The target was the naphthalene 1,2-dioxygenase system ferredoxin subunit/anthranilate 1,2-dioxygenase ferredoxin subunit from Alcaligenaceae.

Target sequence: MTPPDDWREACLSNDLPEAGTLAVTLDEQVFCLYRVEGATYATADRCSHGRGSLSEGILEAHTIECPFHQGCFDIRTGAPTALPCNRPVKTYATREADGVVWLNTSPRDVAGQP

Starting nanobody, numbered sequentially along the chain: QVQLQESGGGLVQAGGSLRLSCAASRSNIRIFRRNWYRQPPGMQRELVATILSNGYTTYADSVKGRFTISRDRARNTVYLQMNSLKPEDTGVYYCNALTYDSDFRISDDYWGQGTQVTVSS

All structures and binding changes described here were computed, and none was observed experimentally.

The first trial put glycine in place of the nanobody's Ser53 and tyrosine in place of its Phe104, and predicted binding was greatly reduced. Ser53, in CDR2, had hydrogen-bonded to target Glu9 through both backbone and side chain, while Phe104, in CDR3, had rested against target Pro3, Trp7, Arg95 and Trp102. The variant found no reliable binding mode. Removing one hydroxyl or adding another to a largely nonpolar contact could each have been responsible, and the starting design remained the current lead.

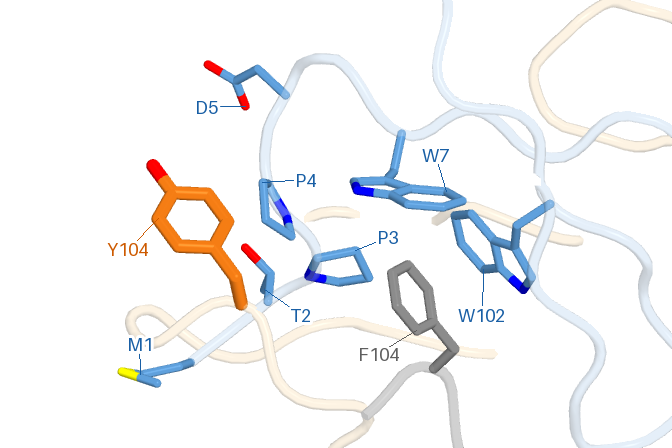
Tyrosine in place of Phe104, laid onto the earlier pose near target Pro3, Trp7 and Trp102, with the old side chain gray, the new one orange and the target blue. Only one of the repeated predictions is pictured each time, with dashes for its possible hydrogen bonds; the discussion ignores those that don't recur across predictions.

With serine in place of Asn54 and methionine in place of Phe104, the modelled interaction got stronger. In CDR2, Ser54 kept asparagine's hydrogen bond to the target's Glu9 backbone but gave up the contacts with Ala10 and Leu26. Methionine, flexible and hydrophobic, reached the same four residues as phenylalanine. Nearby, binder Tyr56 gained packing against target Ala10 and Val24, and binder Thr58 gained a hydrogen bond to target Asp15, suggesting that CDR2 had settled more closely. The pair was carried forward as the current lead, with the credit unresolved.

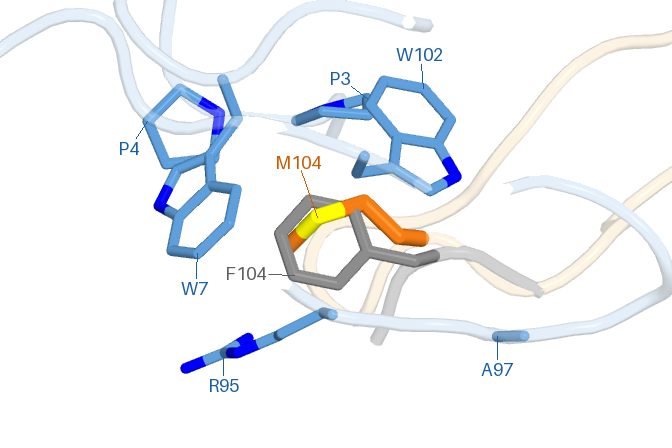
Methionine in place of Phe104, with target Pro3, Trp7, Arg95 and Trp102.

Isoleucine in place of Ser54, together with aspartate in place of Ser102 in CDR3, sent computed binding sharply down. No dependable pose emerged. Isoleucine could not reproduce serine's side-chain hydrogen bond to the target's Glu9 backbone, and aspartate added charge where the binder had only grazed the target's first four residues. The two effects could not be separated.

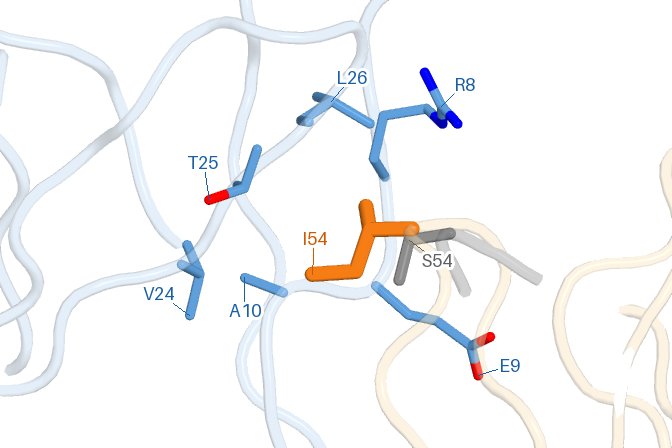
Isoleucine in place of Ser54, with target Arg8, Glu9, Ala10 and Leu26.

Phenylalanine in place of both Ser53 and Tyr100 was predicted to destabilize the complex severely. Binder Tyr100, in CDR3, had packed against target Pro3, Glu9 and Trp102 and, like Ser53, hydrogen-bonded to Glu9. The edits thus removed two hydroxyls serving one glutamate and added bulk at position 53. Either might explain why the variant could not be placed with confidence.

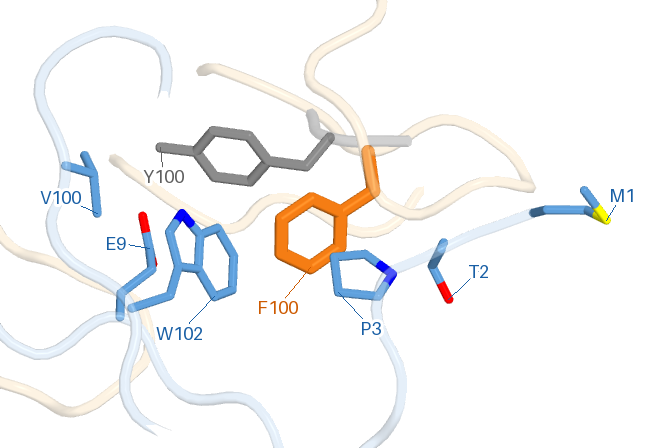
Phenylalanine in place of Tyr100, laid onto the earlier pose near target Pro3, Glu9 and Trp102.

Glutamate in place of Arg105, in CDR3, was expected to hurt. Arginine had lain against target Ala97 and formed a salt bridge with Asp98, whereas glutamate scarcely reached either, and binder Tyr56 also lost its contact with target Ala10. Repulsion between the new carboxylate and Asp98 was a plausible cause.

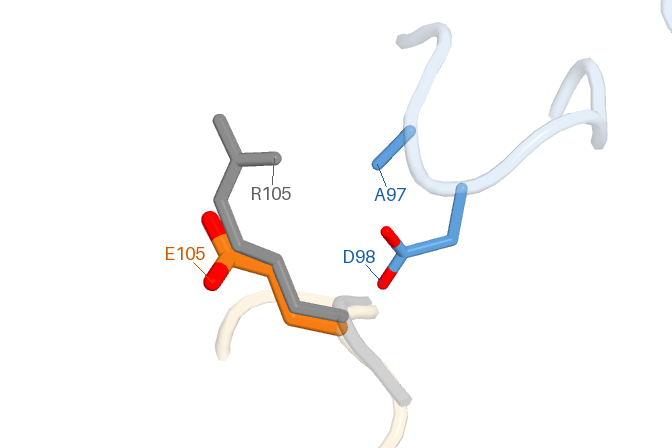
Glutamate in place of Arg105, with target Ala97 and Asp98.

Phenylalanine in place of the same Arg105 left predicted binding essentially unchanged, and the current lead stood. The ring preserved the packing on target Ala97 without any salt bridge. This position apparently could do without a positive charge, provided the replacement still packed and was not acidic.

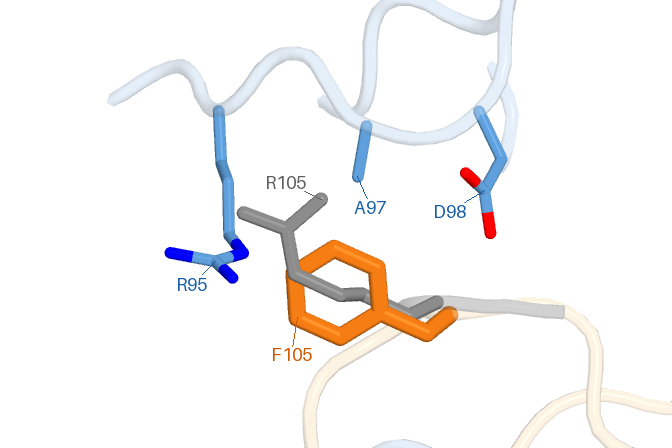
Phenylalanine in place of Arg105, with target Arg95, Ala97 and Asp98.

When histidine was tried in place of Ser53, the modelled interaction got weaker. The backbone hydrogen bond to target Glu9 survived, but the side-chain bond did not. Although histidine can donate a hydrogen bond, its ring probably could not present a donor where serine's short hydroxyl had sat.

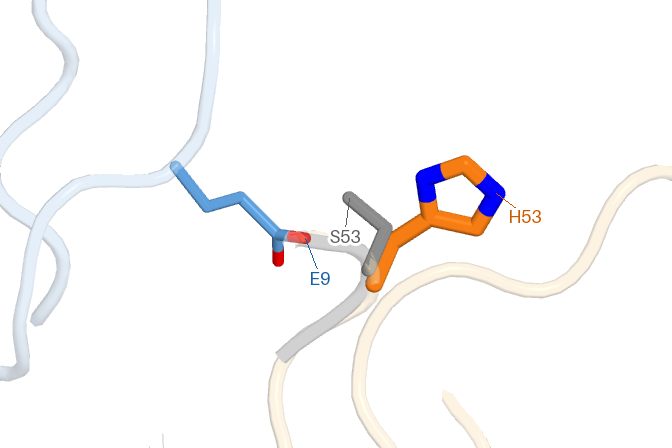
Histidine in place of Ser53, with target Glu9.

Proline in place of Tyr100 made little difference to computed binding and was not kept. It still packed against target Pro3 and Trp102 but lost all contact with Glu9. Elsewhere, binder Leu52 picked up target Val100, while binder Arg105 came away from target Ala97. Tyrosine's hydrogen bond therefore looked dispensable, which cast more suspicion on position 53 in the earlier double phenylalanine variant.

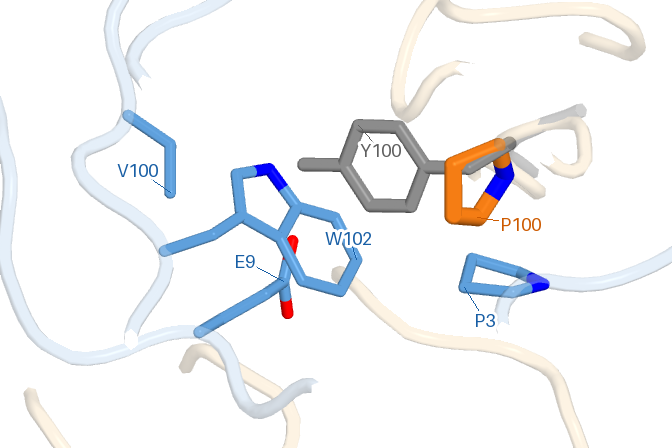
Proline in place of Tyr100, with target Pro3, Glu9, Val100 and Trp102.

The next trial introduced tyrosine in place of both Arg33 and Ser53, and predicted binding was strongly reduced. Arg33, in CDR1, had touched target Leu12 and hydrogen-bonded to the backbone of Asp98, while Ser53 had held Glu9. Stiff aromatic rings may have suited neither role, but with no credible pose the blame could not be divided.

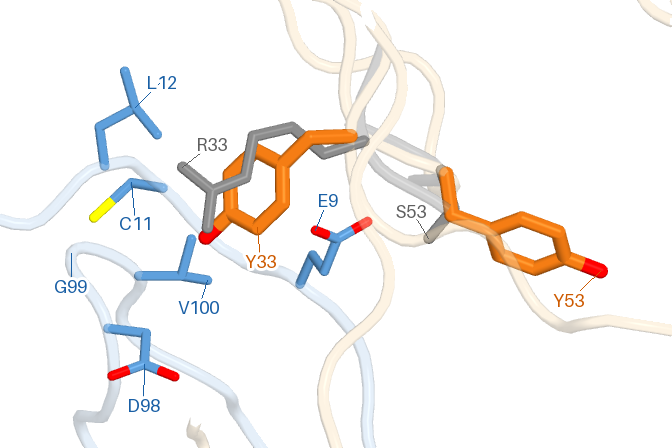
Tyrosines in place of Arg33 and Ser53, laid onto the earlier pose near target Glu9, Leu12 and Asp98.

Glutamate in place of Leu52 was expected to hurt badly. This CDR2 leucine had packed against Glu9 and Cys11 on a target strand, and without it the nanobody had no well-defined placement. The edit probably both spoiled a nonpolar contact and forced a carboxylate up against that of Glu9.

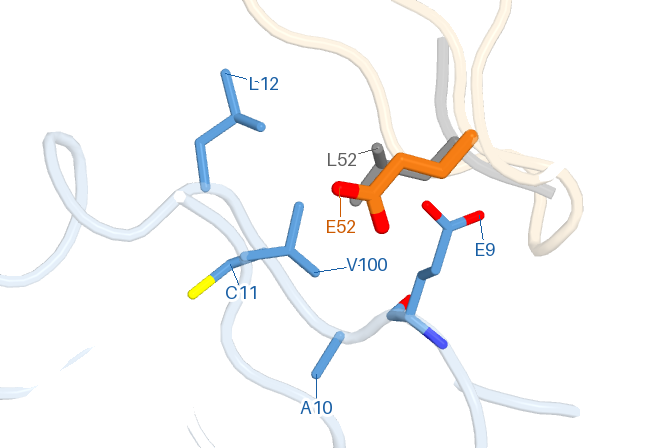
Glutamate in place of Leu52, laid onto the earlier pose near target Glu9, Cys11 and Leu12.

Tyrosine in place of Ser54, combined with lysine in place of Asp101, left the modelled interaction about as strong as before, so neither was adopted. Tyr54 traded the hydrogen bond to the target's Glu9 backbone for packing against Arg8 and Leu26. Lys101, in CDR3, only brushed the target's N-terminus, as aspartate had. Position 54 evidently had room for a large residue, so size alone was unlikely to explain the earlier isoleucine variant.

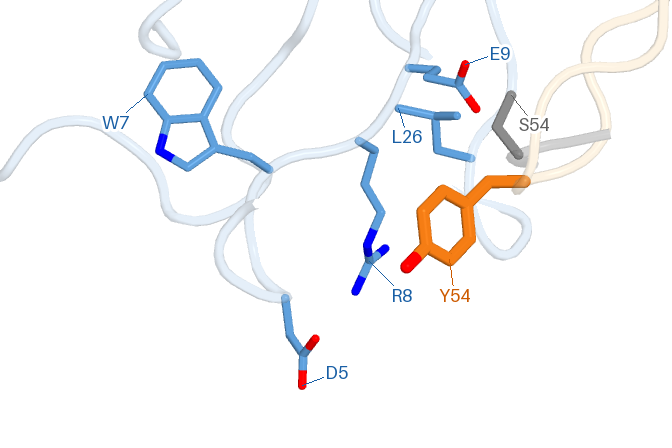
Tyrosine in place of Ser54, with target Arg8, Glu9 and Leu26.

Serine in place of Thr58, in CDR2, was predicted to stabilize the complex greatly, and this design became the current lead. Both residues packed against target Leu12 and hydrogen-bonded to Asp15, so the contacts did not explain the gain. Shedding threonine's methyl group may have let the hydroxyl sit more comfortably, though that was conjecture.

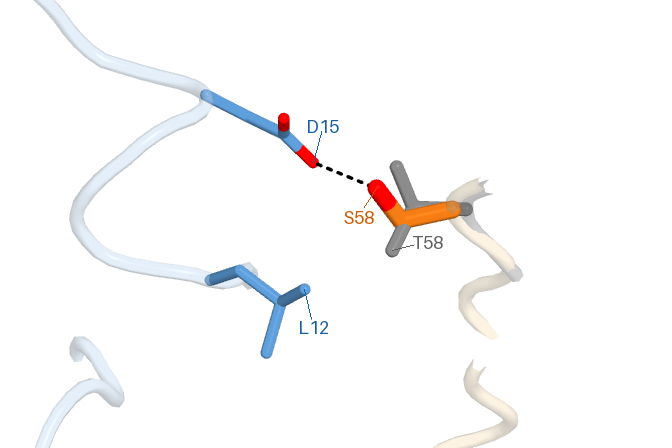
Serine in place of Thr58, with target Leu12 and Asp15.

With threonine in place of Ile106, computed binding went down steeply. In CDR3, isoleucine had packed against target Asp98 while its backbone hydrogen-bonded to the same residue. Threonine kept no stable contact. Binder Tyr100 also lost target Pro3, although binder Leu52 gained target Val100. The larger nonpolar side chain had probably helped hold the loop where its backbone could reach Asp98.

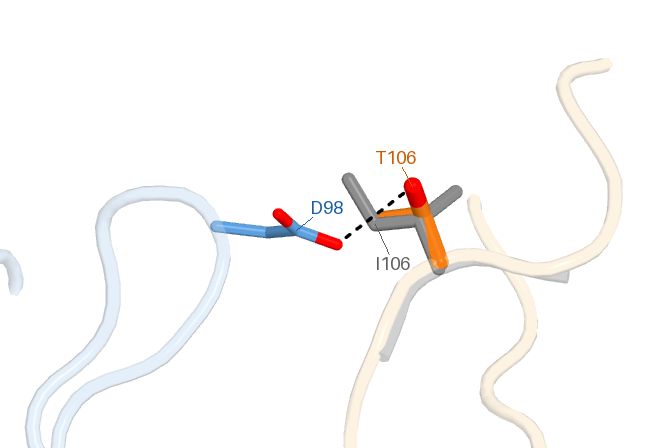
Threonine in place of Ile106, with target Asp98.

Asparagine in place of Arg33 and alanine in place of Tyr100 made the modelled interaction much weaker. Asn33 lost the hydrogen bond to the target's Asp98 backbone and merely skimmed target Glu9 and Val100. Ala100 kept target Pro3 and Trp102 but lost Glu9, and a new backbone hydrogen bond from binder Met104 to target Trp102 did not compensate. Because proline had been tolerated with the same contacts as alanine, position 33 was the likelier culprit.

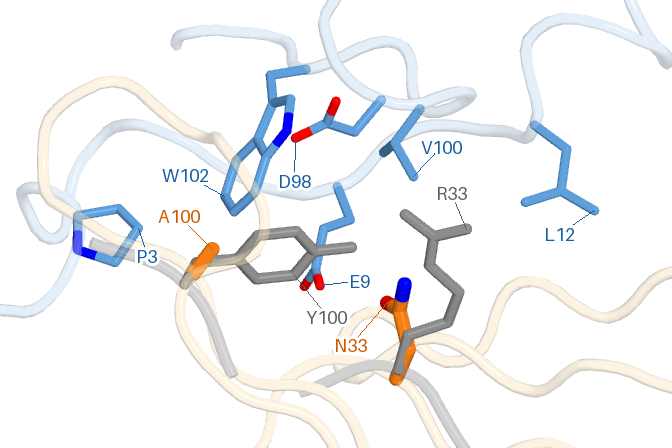
Alanine in place of Tyr100 and asparagine in place of Arg33, with target Pro3, Glu9, Asp98 and Trp102.

Glutamine in place of Arg33, tried alone, was predicted to destabilize the complex heavily. Arginine had reached the target's Asp98 backbone, whereas this variant yielded no trustworthy pose. Since tyrosine and asparagine had also appeared only in poor variants, arginine's length, its positive charge near an acidic surface, or both seemed to matter.

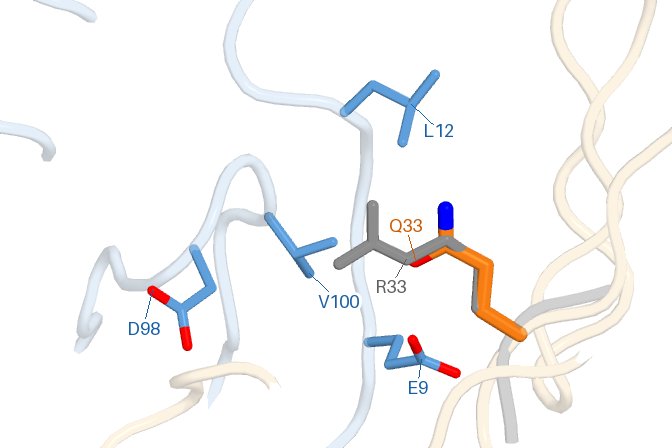
Glutamine in place of Arg33, laid onto the earlier pose near target Glu9, Leu12, Asp98 and Val100.

Predicted binding was about the same with leucine in place of Phe32, and the current lead was retained. The CDR1 phenylalanine had packed against target Pro3, Glu9 and Trp102, while leucine made only a glancing contact with Glu9. The ring may have added little because binder residues 100 and 104 also covered Pro3 and Trp102.

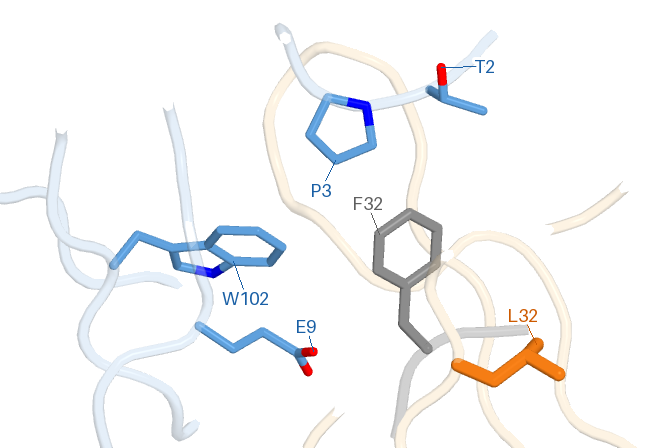
Leucine in place of Phe32, with target Pro3, Glu9 and Trp102.

Serine in place of Asp101 was expected neither to help nor to hurt appreciably, and it was set aside. Both residues sat at the fringe of target Met1, Thr2 and Pro3. Together with the earlier lysine, this suggested that charge mattered little at so peripheral a position.

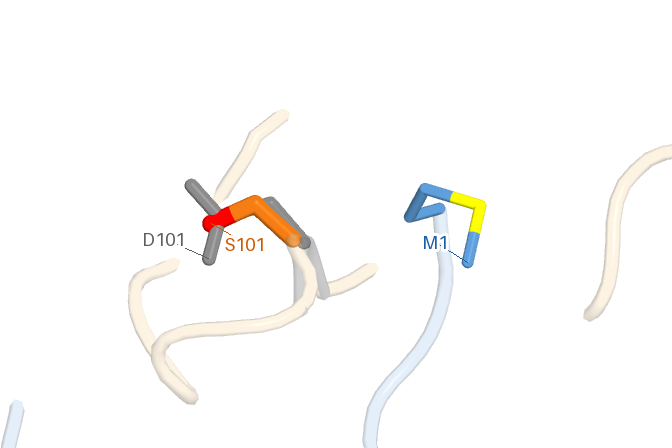
Serine in place of Asp101, with target Met1.

Phenylalanine in place of Met104 restored the original residue, and predicted binding was improved, making this the current lead. The ring met the same target Pro3, Trp7, Arg95 and Trp102, perhaps fitting their flat surfaces better than a flexible chain. Binder Leu52, Ser54 and Tyr100 gained packing on target Leu12, Glu9 and Val100, respectively. Three hydrogen bonds disappeared: Arg33 to the target's Asp98 backbone, and both the Ser53 backbone and Tyr100 to target Glu9. Arginine's value thus probably went beyond that one bond. The result also pointed to Ser54 as the useful half of the earlier pair, although it was never tested alone.

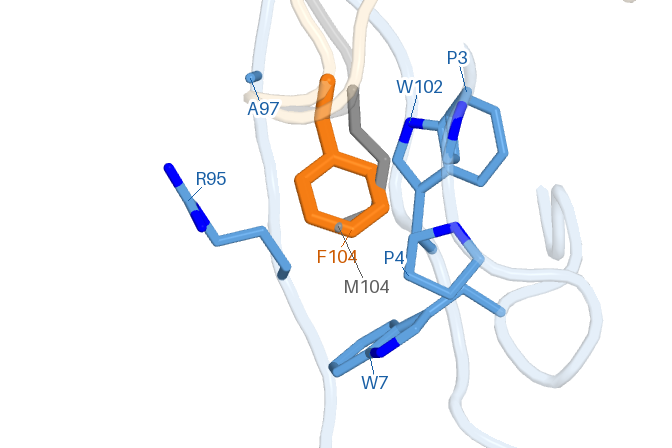
Phenylalanine in place of Met104, with target Pro3, Trp7, Arg95 and Trp102.

That design was the best overall, with a confidently modelled interface and much stronger predicted binding than the start. It differed only by serine in place of Asn54 and serine in place of Thr58.

Final sequence: QVQLQESGGGLVQAGGSLRLSCAASRSNIRIFRRNWYRQPPGMQRELVATILSSGYTSYADSVKGRFTISRDRARNTVYLQMNSLKPEDTGVYYCNALTYDSDFRISDDYWGQGTQVTVSS

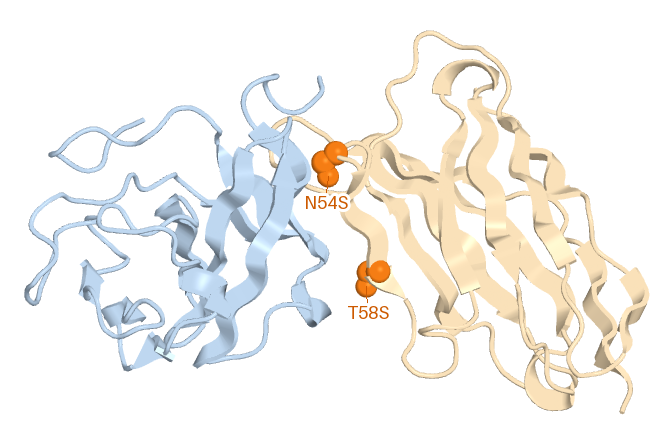
The whole final complex, with the target pale blue, the binder pale orange and the side chains that differ from the start as orange spheres.

Taken together, the predictions favored a CDR2 with small hydroxyl-bearing residues: Ser53 for target Glu9, Ser58 for target Asp15 and, less certainly, Ser54 for the Glu9 backbone. Among them, nonpolar Leu52 covered target Glu9, Cys11 and Leu12, and Tyr56, never varied, spanned target Ala10, Cys11, Asp15, Leu22 and Val24. In CDR3 they favored phenylalanine at 104 against the target's two tryptophans and isoleucine at 106 against its Asp98. In CDR1 they favored keeping Arg33, while the untested Arg30 paired with target Asp5. Binder positions 32, 100, 101 and 105 each accepted at least one replacement with little predicted cost. The edits to avoid were acidic residues at 52 or 105, where they faced the target's own carboxylates, a small polar residue at 106, and the replacement of Ser53 or Arg33.